A binder for this site on the DUF2383 domain-containing protein has to fit an uneven helical surface. Bulky aromatic rings stand beside glycines, alanines and serines, which offer little side chain to grip, and charges of both signs lie nearby. The chemical problem is to cover the nonpolar surface while giving suitable partners to the polar groups that lose water along the way.

Target sequence: MNTNTTAPNEVVKECIDTCNSLLRGELSAVETYQKAIDKFDDDVFVTQLKDLQRSHMDSVSELRKHVIEMNGNPESDSGAWGNFANGVQSAANFFGDNAALSSLEAGEAYGQKDYENALEKDIMPEARALIQTTLLPRCRRNQEILDALEEAA

Starting binder sequence: SIREQLEEMRKMSEEEKDPKIKDAIILFGIALALIILGDDDGDGFDGLSPEQKDFIRFLVERAAEELQ

In silico complex, binder last:
Amino acid sequence: MNTNTTAPNEVVKECIDTCNSLLRGELSAVETYQKAIDKFDDDVFVTQLKDLQRSHMDSVSELRKHVIEMNGNPESDSGAWGNFANGVQSAANFFGDNAALSSLEAGEAYGQKDYENALEKDIMPEARALIQTTLLPRCRRNQEILDALEEAA
Amino acid sequence: SIREQLEEMRKMSEEEKDPKIKDAIILFGIALALIILGDDDGDGFDGLSPEQKDFIRFLVERAAEELQ
Repeated sequence: MNTNTTAPNEVVKECIDTCNSLLRGELSAVETYQKAIDKFDDDVFVTQLKDLQRSHMDSVSELRKHVIEMNGNPESDSGAWGNFANGVQSAANFFGDNAALSSLEAGEAYGQKDYENALEKDIMPEARALIQTTLLPRCRRNQEILDALEEAA
Repeated sequence: SIREQLEEMRKMSEEEKDPKIKDAIILFGIALALIILGDDDGDGFDGLSPEQKDFIRFLVERAAEELQ
């Protein structure tokens, strides 16, 4: 029995690569939300940001599980995205509270674009279903929540 | 310098009353700050990953849309 380090065909390998790319993005989102949470003193905003961060932790768990099911090696850190997320949020925090929220919303919109682009690829049906029924709707809902927070700020 | 431009953009965003224009200034400012981050890595903008470059492009495009 082979280890799970060998991809059996092109579609499975491409799907693993796509899911790992999305996973790196979700790991970076968790880190970015942590930096935003650390900026705010208001308990109401912090609670809502923690809920959004949990949403991304759920996406991380679901993507990791799916990569493992395909016999892939799931990414364990955001890599270059970690440095990027810190920079993005630091730059946004420099501009004040509204900019901090706007940066998070832009990240969610970018993540939505990433999921939409992934659906254009020849990926496994299970990955397609996960994105369509769970991950992509989550991004859309998160954007609506952030829009509401930005208006209240 | 880029840092001076960033400070001017922060001041502009604080003074702007039109929320769409304010958001555009903020998004462009964030994109500019990310270019500065790349310079801190010693490789400048060219040292950024394709994904990071694509995100910066995404921010600029969204900022431009707000100005229309």

All structures and outcomes here come from a structure prediction model rather than from measurement, so real binding may differ.

The design is a 68-residue minibinder. Its first helix meets the target's Phe94 and Phe95, its second runs across the stretch from Phe84 to Ala99, and its third reaches Trp81, Tyr110 and their neighbors. Each trial makes substitutions in the template, meaning the best design so far, and is compared with it.

## Trial 1: G29V

G29V is inferior by the score. The binder's Gly29, in helix 2, only grazes the target's Phe95, and with valine there the model cannot place the binder reliably. Valine branches close to the backbone and may need room that this position lacks.

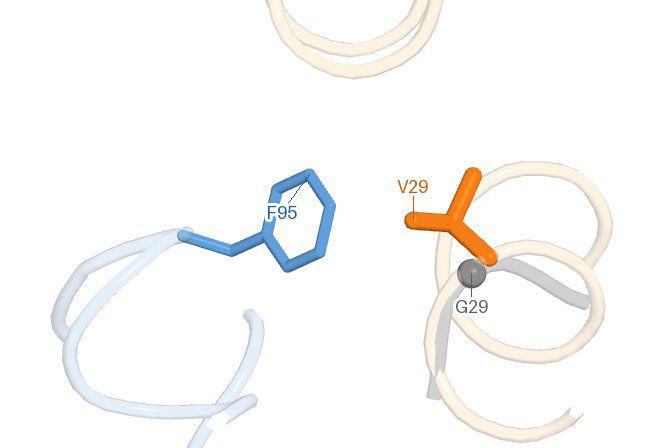
G29V beside target Phe95, with the old side chain in gray, the new one in orange and the target's residue in blue. Here and below, any dashes link polar atoms that lie close in one sampled model; a bond that most other predictions lack is treated as absent in the text.

## Trial 2: E51N/F58L

The pair E51N/F58L is computed to be unfavorable. In the template's helix 3, Glu51 lies against target Trp81, while Phe58 covers target Ala109, Tyr110 and Lys113. The variant has no dependable docked structure. It gives up both a charge and a broad aromatic face, and either loss could be responsible.

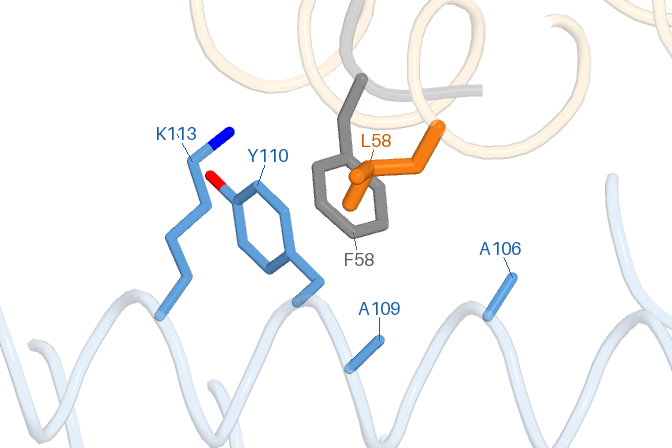
F58L with target Ala106, Ala109, Tyr110 and Lys113.

## Trial 3: G29I

With G29I, the design is less likely to bind, by the model. Glycine's faint contact with target Phe95 again gives way to an uncertain complex. Isoleucine shares valine's branching, so the two results suggest that such bulk fits poorly here, even with an aromatic partner nearby.

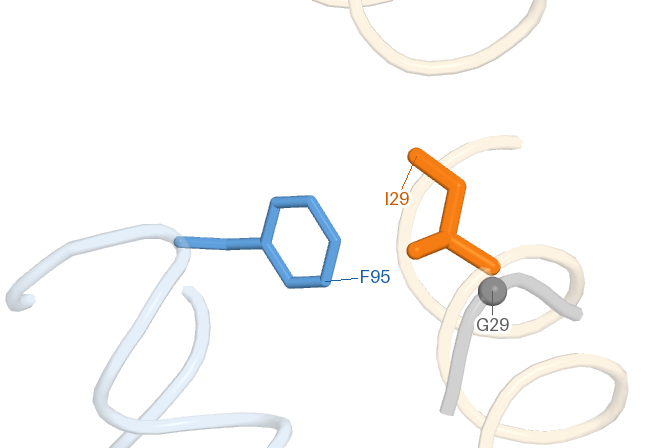
G29I next to target Phe95.

## Trial 4: M9A/I30L

By the score, M9A/I30L is inferior to the template. The binder's Met9, in helix 1, rests on target Phe95, and its Ile30, in helix 2, on target Ala92. Alanine removes most of the first side chain, while leucine reshapes the second at equal size. The resulting placement is too uncertain to tell which matters.

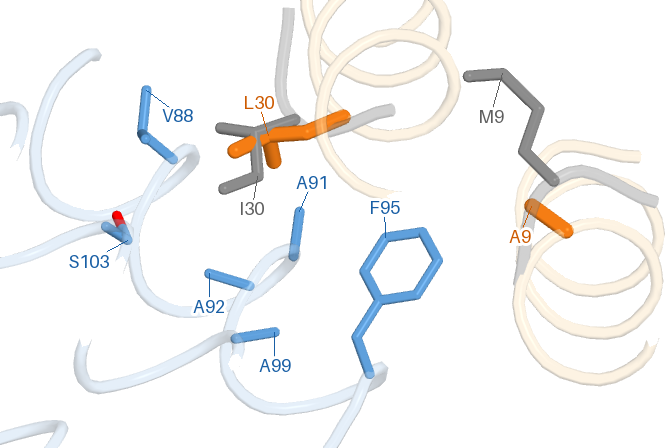
M9A/I30L among target Val88, Ala91, Ala92, Phe95, Ala99 and Ser103.

## Trial 5: G29I/D54P

G29I/D54P is computed to be unfavorable. The binder's Asp54, in helix 3, makes a hydrogen bond to target Tyr110 and a salt bridge to target Lys113. Proline can supply neither and tends to disturb helices, and no trustworthy complex emerges. Since G29I is unfavorable alone, however, proline's own cost is unknown.

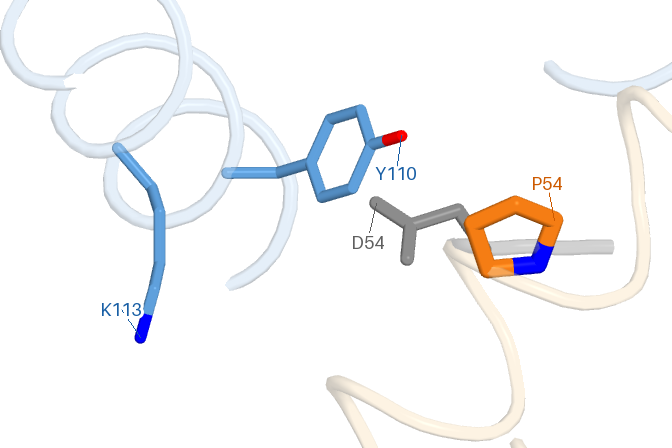
D54P facing target Tyr110 and Lys113.

## Trial 6: L27Y/F55M

The model finds L27Y/F55M less likely to bind. Leu27, in the binder's helix 2, only brushes target Ala106, whereas Phe55, in helix 3, nestles among target Trp81, Phe84, Val88, Gly107 and Tyr110. The variant's position on the target is unresolved. Flexible methionine may fill this aromatic pocket less well than a flat ring, or the new tyrosine may crowd its surroundings.

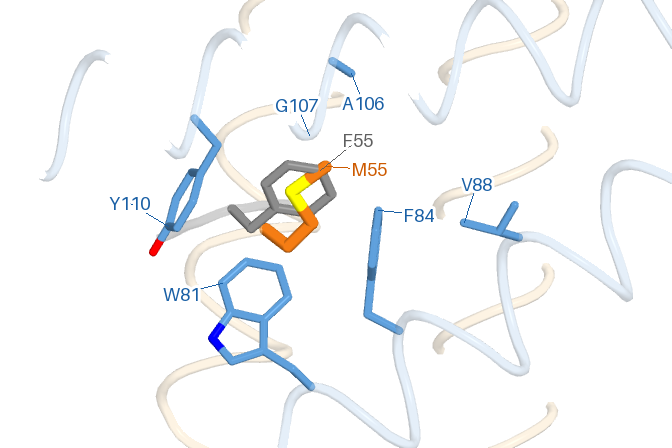
F55M amid target Trp81, Phe84, Val88 and Tyr110.

## Trial 7: D23K

D23K is far superior by the score. The binder's Asp23, in helix 2, hardly reaches target Ser102. Lysine lies along that serine and forms salt bridges with the target's Glu105 and Glu150, while elsewhere binder Ile56 gains contact with target Phe84. The likely explanation is that a negative charge near two carboxylates becomes a positive one, on a chain long enough to reach both. This variant becomes the template.

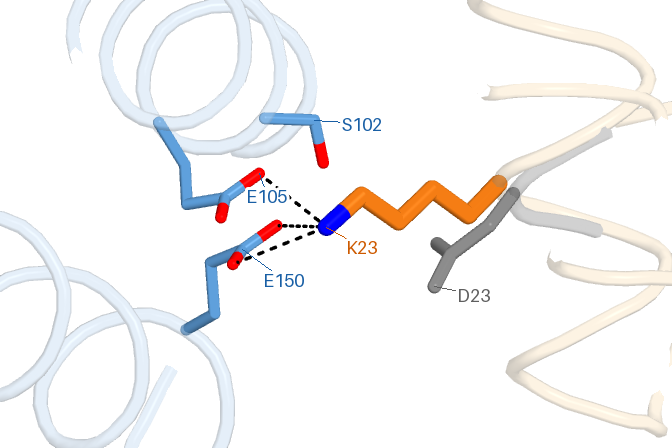
D23K with target Ser102, Glu105 and Glu150.

## Trial 8: F55L/L59V

F55L/L59V is computed to be strongly unfavorable. In the template, Phe55 contacts target Trp81, Phe84, Val88 and Tyr110, and Leu59, a helical turn away, skims target Ala106. With both shortened, the model finds no convincing arrangement. Loss of the ring is a plausible cause, as in trial 6, but neither trial changes Phe55 alone.

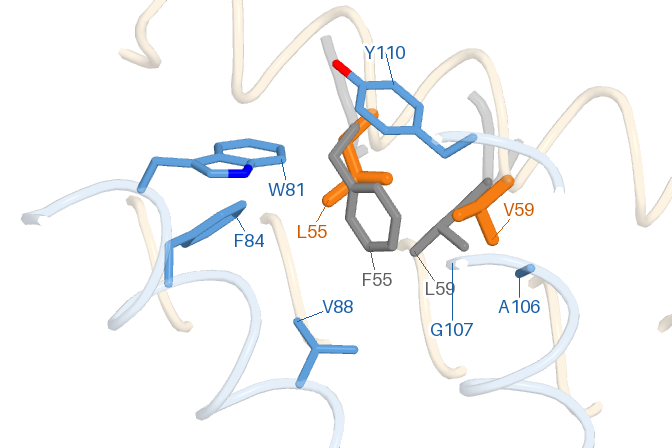
F55L/L59V with target Trp81, Phe84, Val88, Ala106 and Tyr110.

## Trial 9: A33I

A33I leaves the design about level by the score. In helix 2, the binder's Ala33 has only marginal contact with target Ala91 in this template. Isoleucine reaches both Ser90 and Ala91, but binder Lys23 loses its contact with target Ser102. The gain and loss may offset each other, and the template keeps alanine.

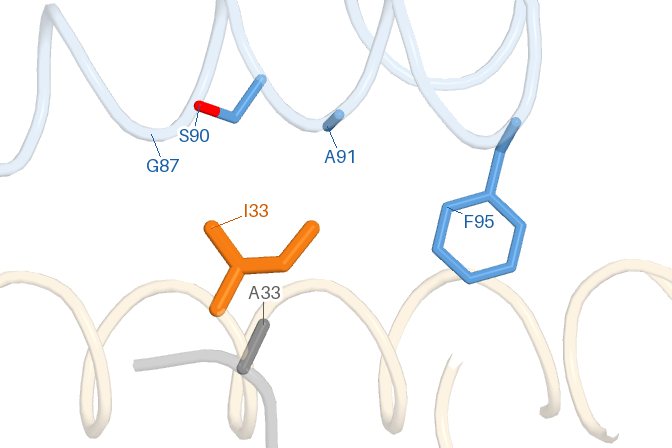
A33I near target Gly87, Ser90, Ala91 and Phe95.

## Trial 10: L27M

By the model, L27M makes binding less likely. Leucine and methionine alike only skirt the target's Ser102 and Ala106. The differences appear elsewhere, as binder Lys23 comes away from target Ser102 and binder Arg62 from target Ala106. A residue with little direct contact may still help position its neighbors.

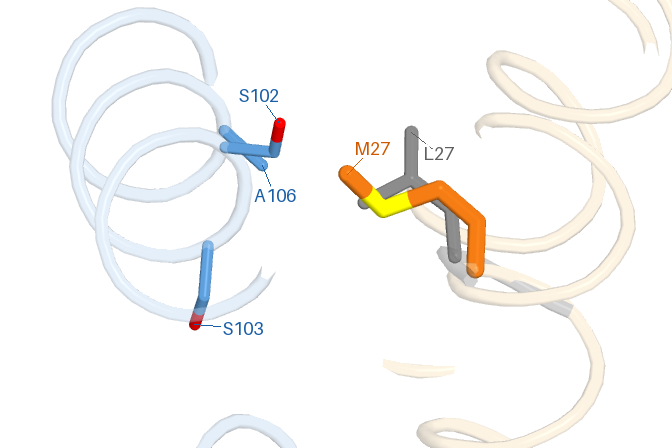
L27M opposite target Ser102, Ser103 and Ala106.

## Trial 11: L34E

L34E is far inferior by the score. The binder's Leu34, in helix 2, covers target Phe84, Gly87 and Val88, of which glutamate retains only Val88. Binder Met9 also loses target Phe95, and binder Gln52 loses its hydrogen bond to the backbone of target Ala80. A carboxylate is costly to remove from water, and this nonpolar patch probably offers nothing to repay that cost.

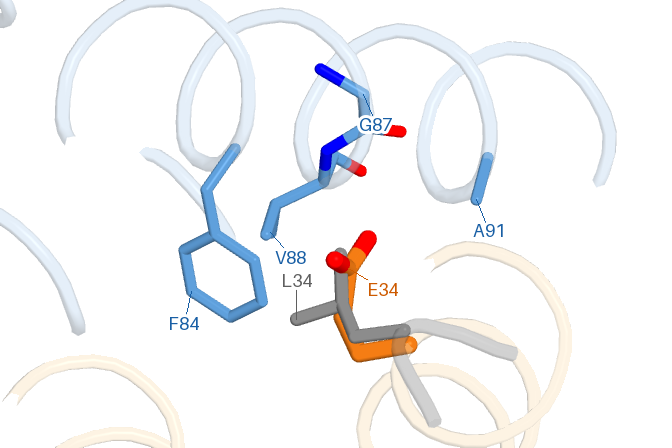
L34E against target Phe84, Gly87, Val88 and Ala91.

## Trial 12: I30L/A33I

Together, I30L/A33I are computed to be strongly favorable. The binder's Ile30 contacts target Ala91 and Ala92, whereas Leu30 meets Gly87 and Ser103 instead. Binder Ile33 replaces alanine's slight touch with coverage of target Gly87, Ser90 and Ala91. These small target residues plausibly leave room for well-shaped aliphatic chains to approach closely.

The wider interface also shifts. Binder Ser13, Leu37 and Phe55 gain target Phe95, Asn86 and Gly107, respectively, while binder Arg10, Leu34 and Glu51 lose Phe95, Val88 and Trp81. Because A33I alone is neutral on the same template, the gain needs Leu30, either by itself or in cooperation with Ile33. In trial 4, by contrast, Leu30 comes with M9A and without Lys23 or Ile33, so context appears to matter. Both substitutions join D23K in the template.

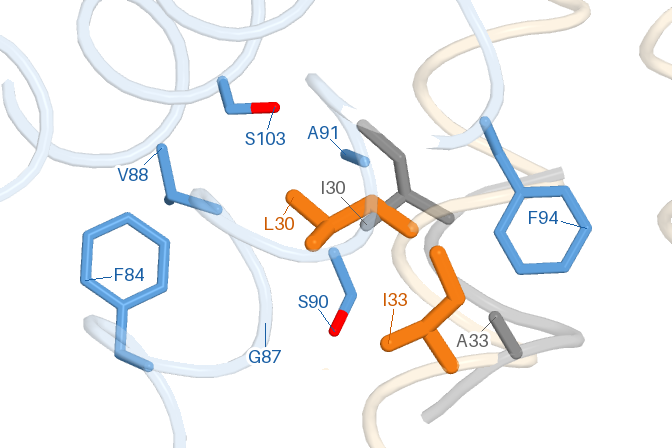
I30L/A33I with target residues including Gly87, Ser90, Ala91 and Ser103.

## Trial 13: L6V/I26S

The L6V/I26S variant is about as likely to bind as the template, by the model. In binder helix 1, Val6 keeps leucine's contact with target Phe94, and in helix 2, Ser26 keeps isoleucine's with target Phe95 and Ala99. Binder Ile25 and Leu27 pick up target Phe95 and Ser102, respectively, perhaps compensating for the smaller side chains. Neither substitution is carried forward.

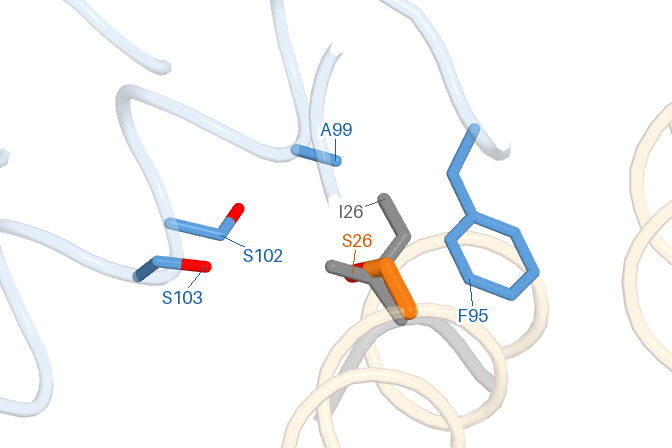
I26S beside target Phe95, Ala99, Ser102 and Ser103.

## Trial 14: I25K/E51D

I25K/E51D comes out inferior by the score. Position 25 of binder helix 2 stays at the fringe of target Phe95 with either residue. Binder Glu51 forms a salt bridge with target Arg24 in the current template, but aspartate loses it and merely grazes target Tyr110. Being one methylene shorter may put the charge out of reach, although Lys25 could also contribute.

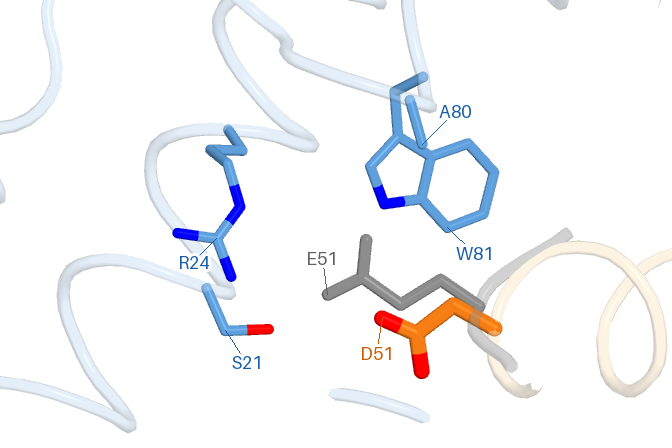
E51D with target Ser21, Arg24, Ala80 and Trp81.

## Trial 15: G29K/L30G

Binding is much less likely with G29K/L30G, by the model. The template's Gly29 sits just within reach of target Phe95, and its Leu30 fits against target Gly87 and Ser103. The variant cannot be docked with any certainty. Glycine at 30 removes the contacting side chain and may loosen the helix, while lysine adds bulk at 29, where larger residues have already fared poorly.

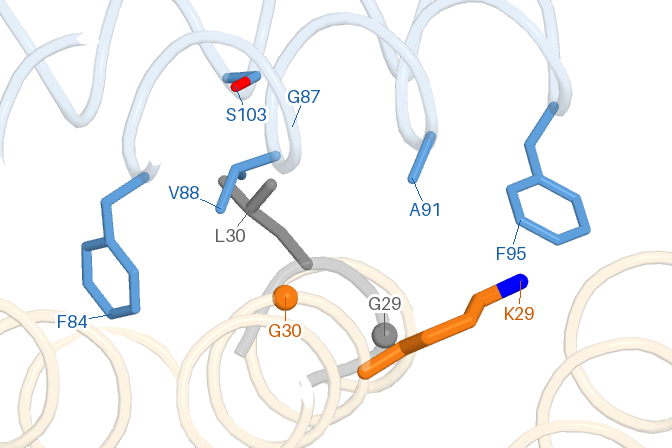
G29K/L30G near target Phe84, Gly87, Val88, Ala91, Phe95 and Ser103.

## Trial 16: E7M

E7M is computed to be roughly neutral. The binder's Glu7, in helix 1, scarcely meets target Phe94, whereas methionine settles against it. Binder Arg10 gains a hydrogen bond to the Phe94 backbone, but binder Ile33 loses target Gly87. The extra contact brings no evident net benefit, and the template is unchanged.

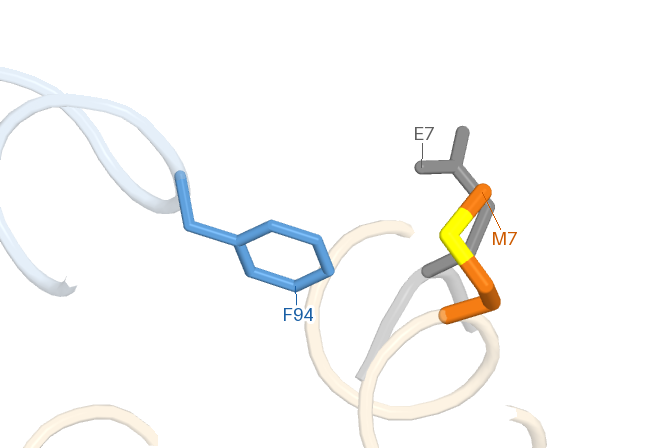
E7M alongside target Phe94.

## Trial 17: L27M with Leu30 and Ile33

On the current template, L27M is again inferior by the score. Where leucine lightly touches target Ser102 and Ala106, methionine now makes fuller contact with Ser102. Binder Leu6 gains target Phe95, and binder Arg62 loses target Ala109. Arg62 gives up a contact in both L27M trials, which hints at an indirect cost, but the contacts do not settle the cause.

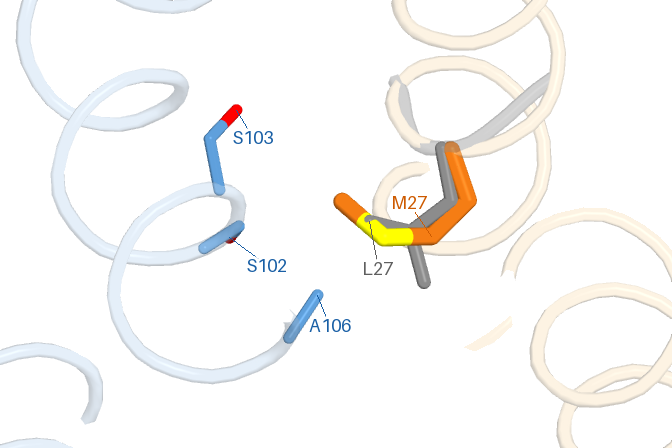
L27M with target Ser102, Ser103 and Ala106.

## Trial 18: K23A/E51D

K23A/E51D is computed to be strongly unfavorable. The template's Lys23 touches target Ser102 and pairs with Glu105 and Glu150, while its Glu51 pairs with target Arg24. With both replaced, the predicted complex is unreliable. Alanine cannot form salt bridges, and trial 7 suggests that this matters, though E51D may share responsibility.

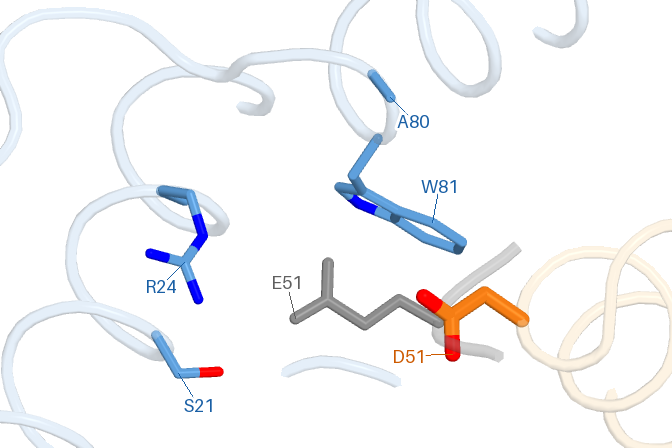
E51D near target Ser21, Arg24, Ala80 and Trp81.

## What the predictions favor

The best design overall is that of trial 12, which carries D23K/I30L/A33I. It is far superior to the start by the score, and its interface is predicted with confidence.

Final binder sequence: SIREQLEEMRKMSEEEKDPKIKKAIILFGLALILIILGDDDGDGFDGLSPEQKDFIRFLVERAAEELQ

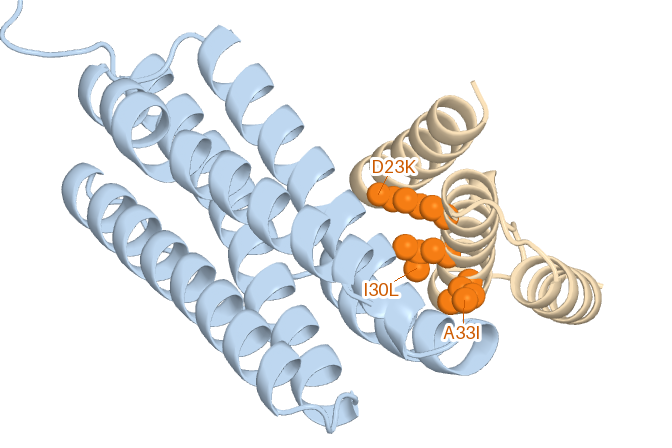
The final complex, with the target in pale blue, the binder in pale orange and the D23K/I30L/A33I side chains as orange spheres.

The predictions favor a nonpolar center supported by matched charges. On binder helix 2, that means leucine at 30 together with isoleucine at 33, over the small residues around target Gly87, and a nonpolar Leu34 against target Phe84. On helix 3, the rings of Phe55 and Phe58 both meet target Tyr110 and appear worth keeping, though each is only tested alongside another substitution.

The clearest charge preference is lysine at binder position 23, facing target Glu105 and Glu150. The best design also pairs its Glu51, Asp54 and Arg62 with target Arg24, Lys113 and Glu105, respectively, but their separate contributions are untested. Around the target's Phe94 and Phe95, binder positions 6, 7 and 26 tolerate the substitutions tried.

The predictions argue against acidic residues at binder positions 23 and 34, branched bulk in place of Gly29, and methionine at 27. Added contact alone does not ensure better predicted binding, so each side chain has to be judged along with its effects on the rest of the interface.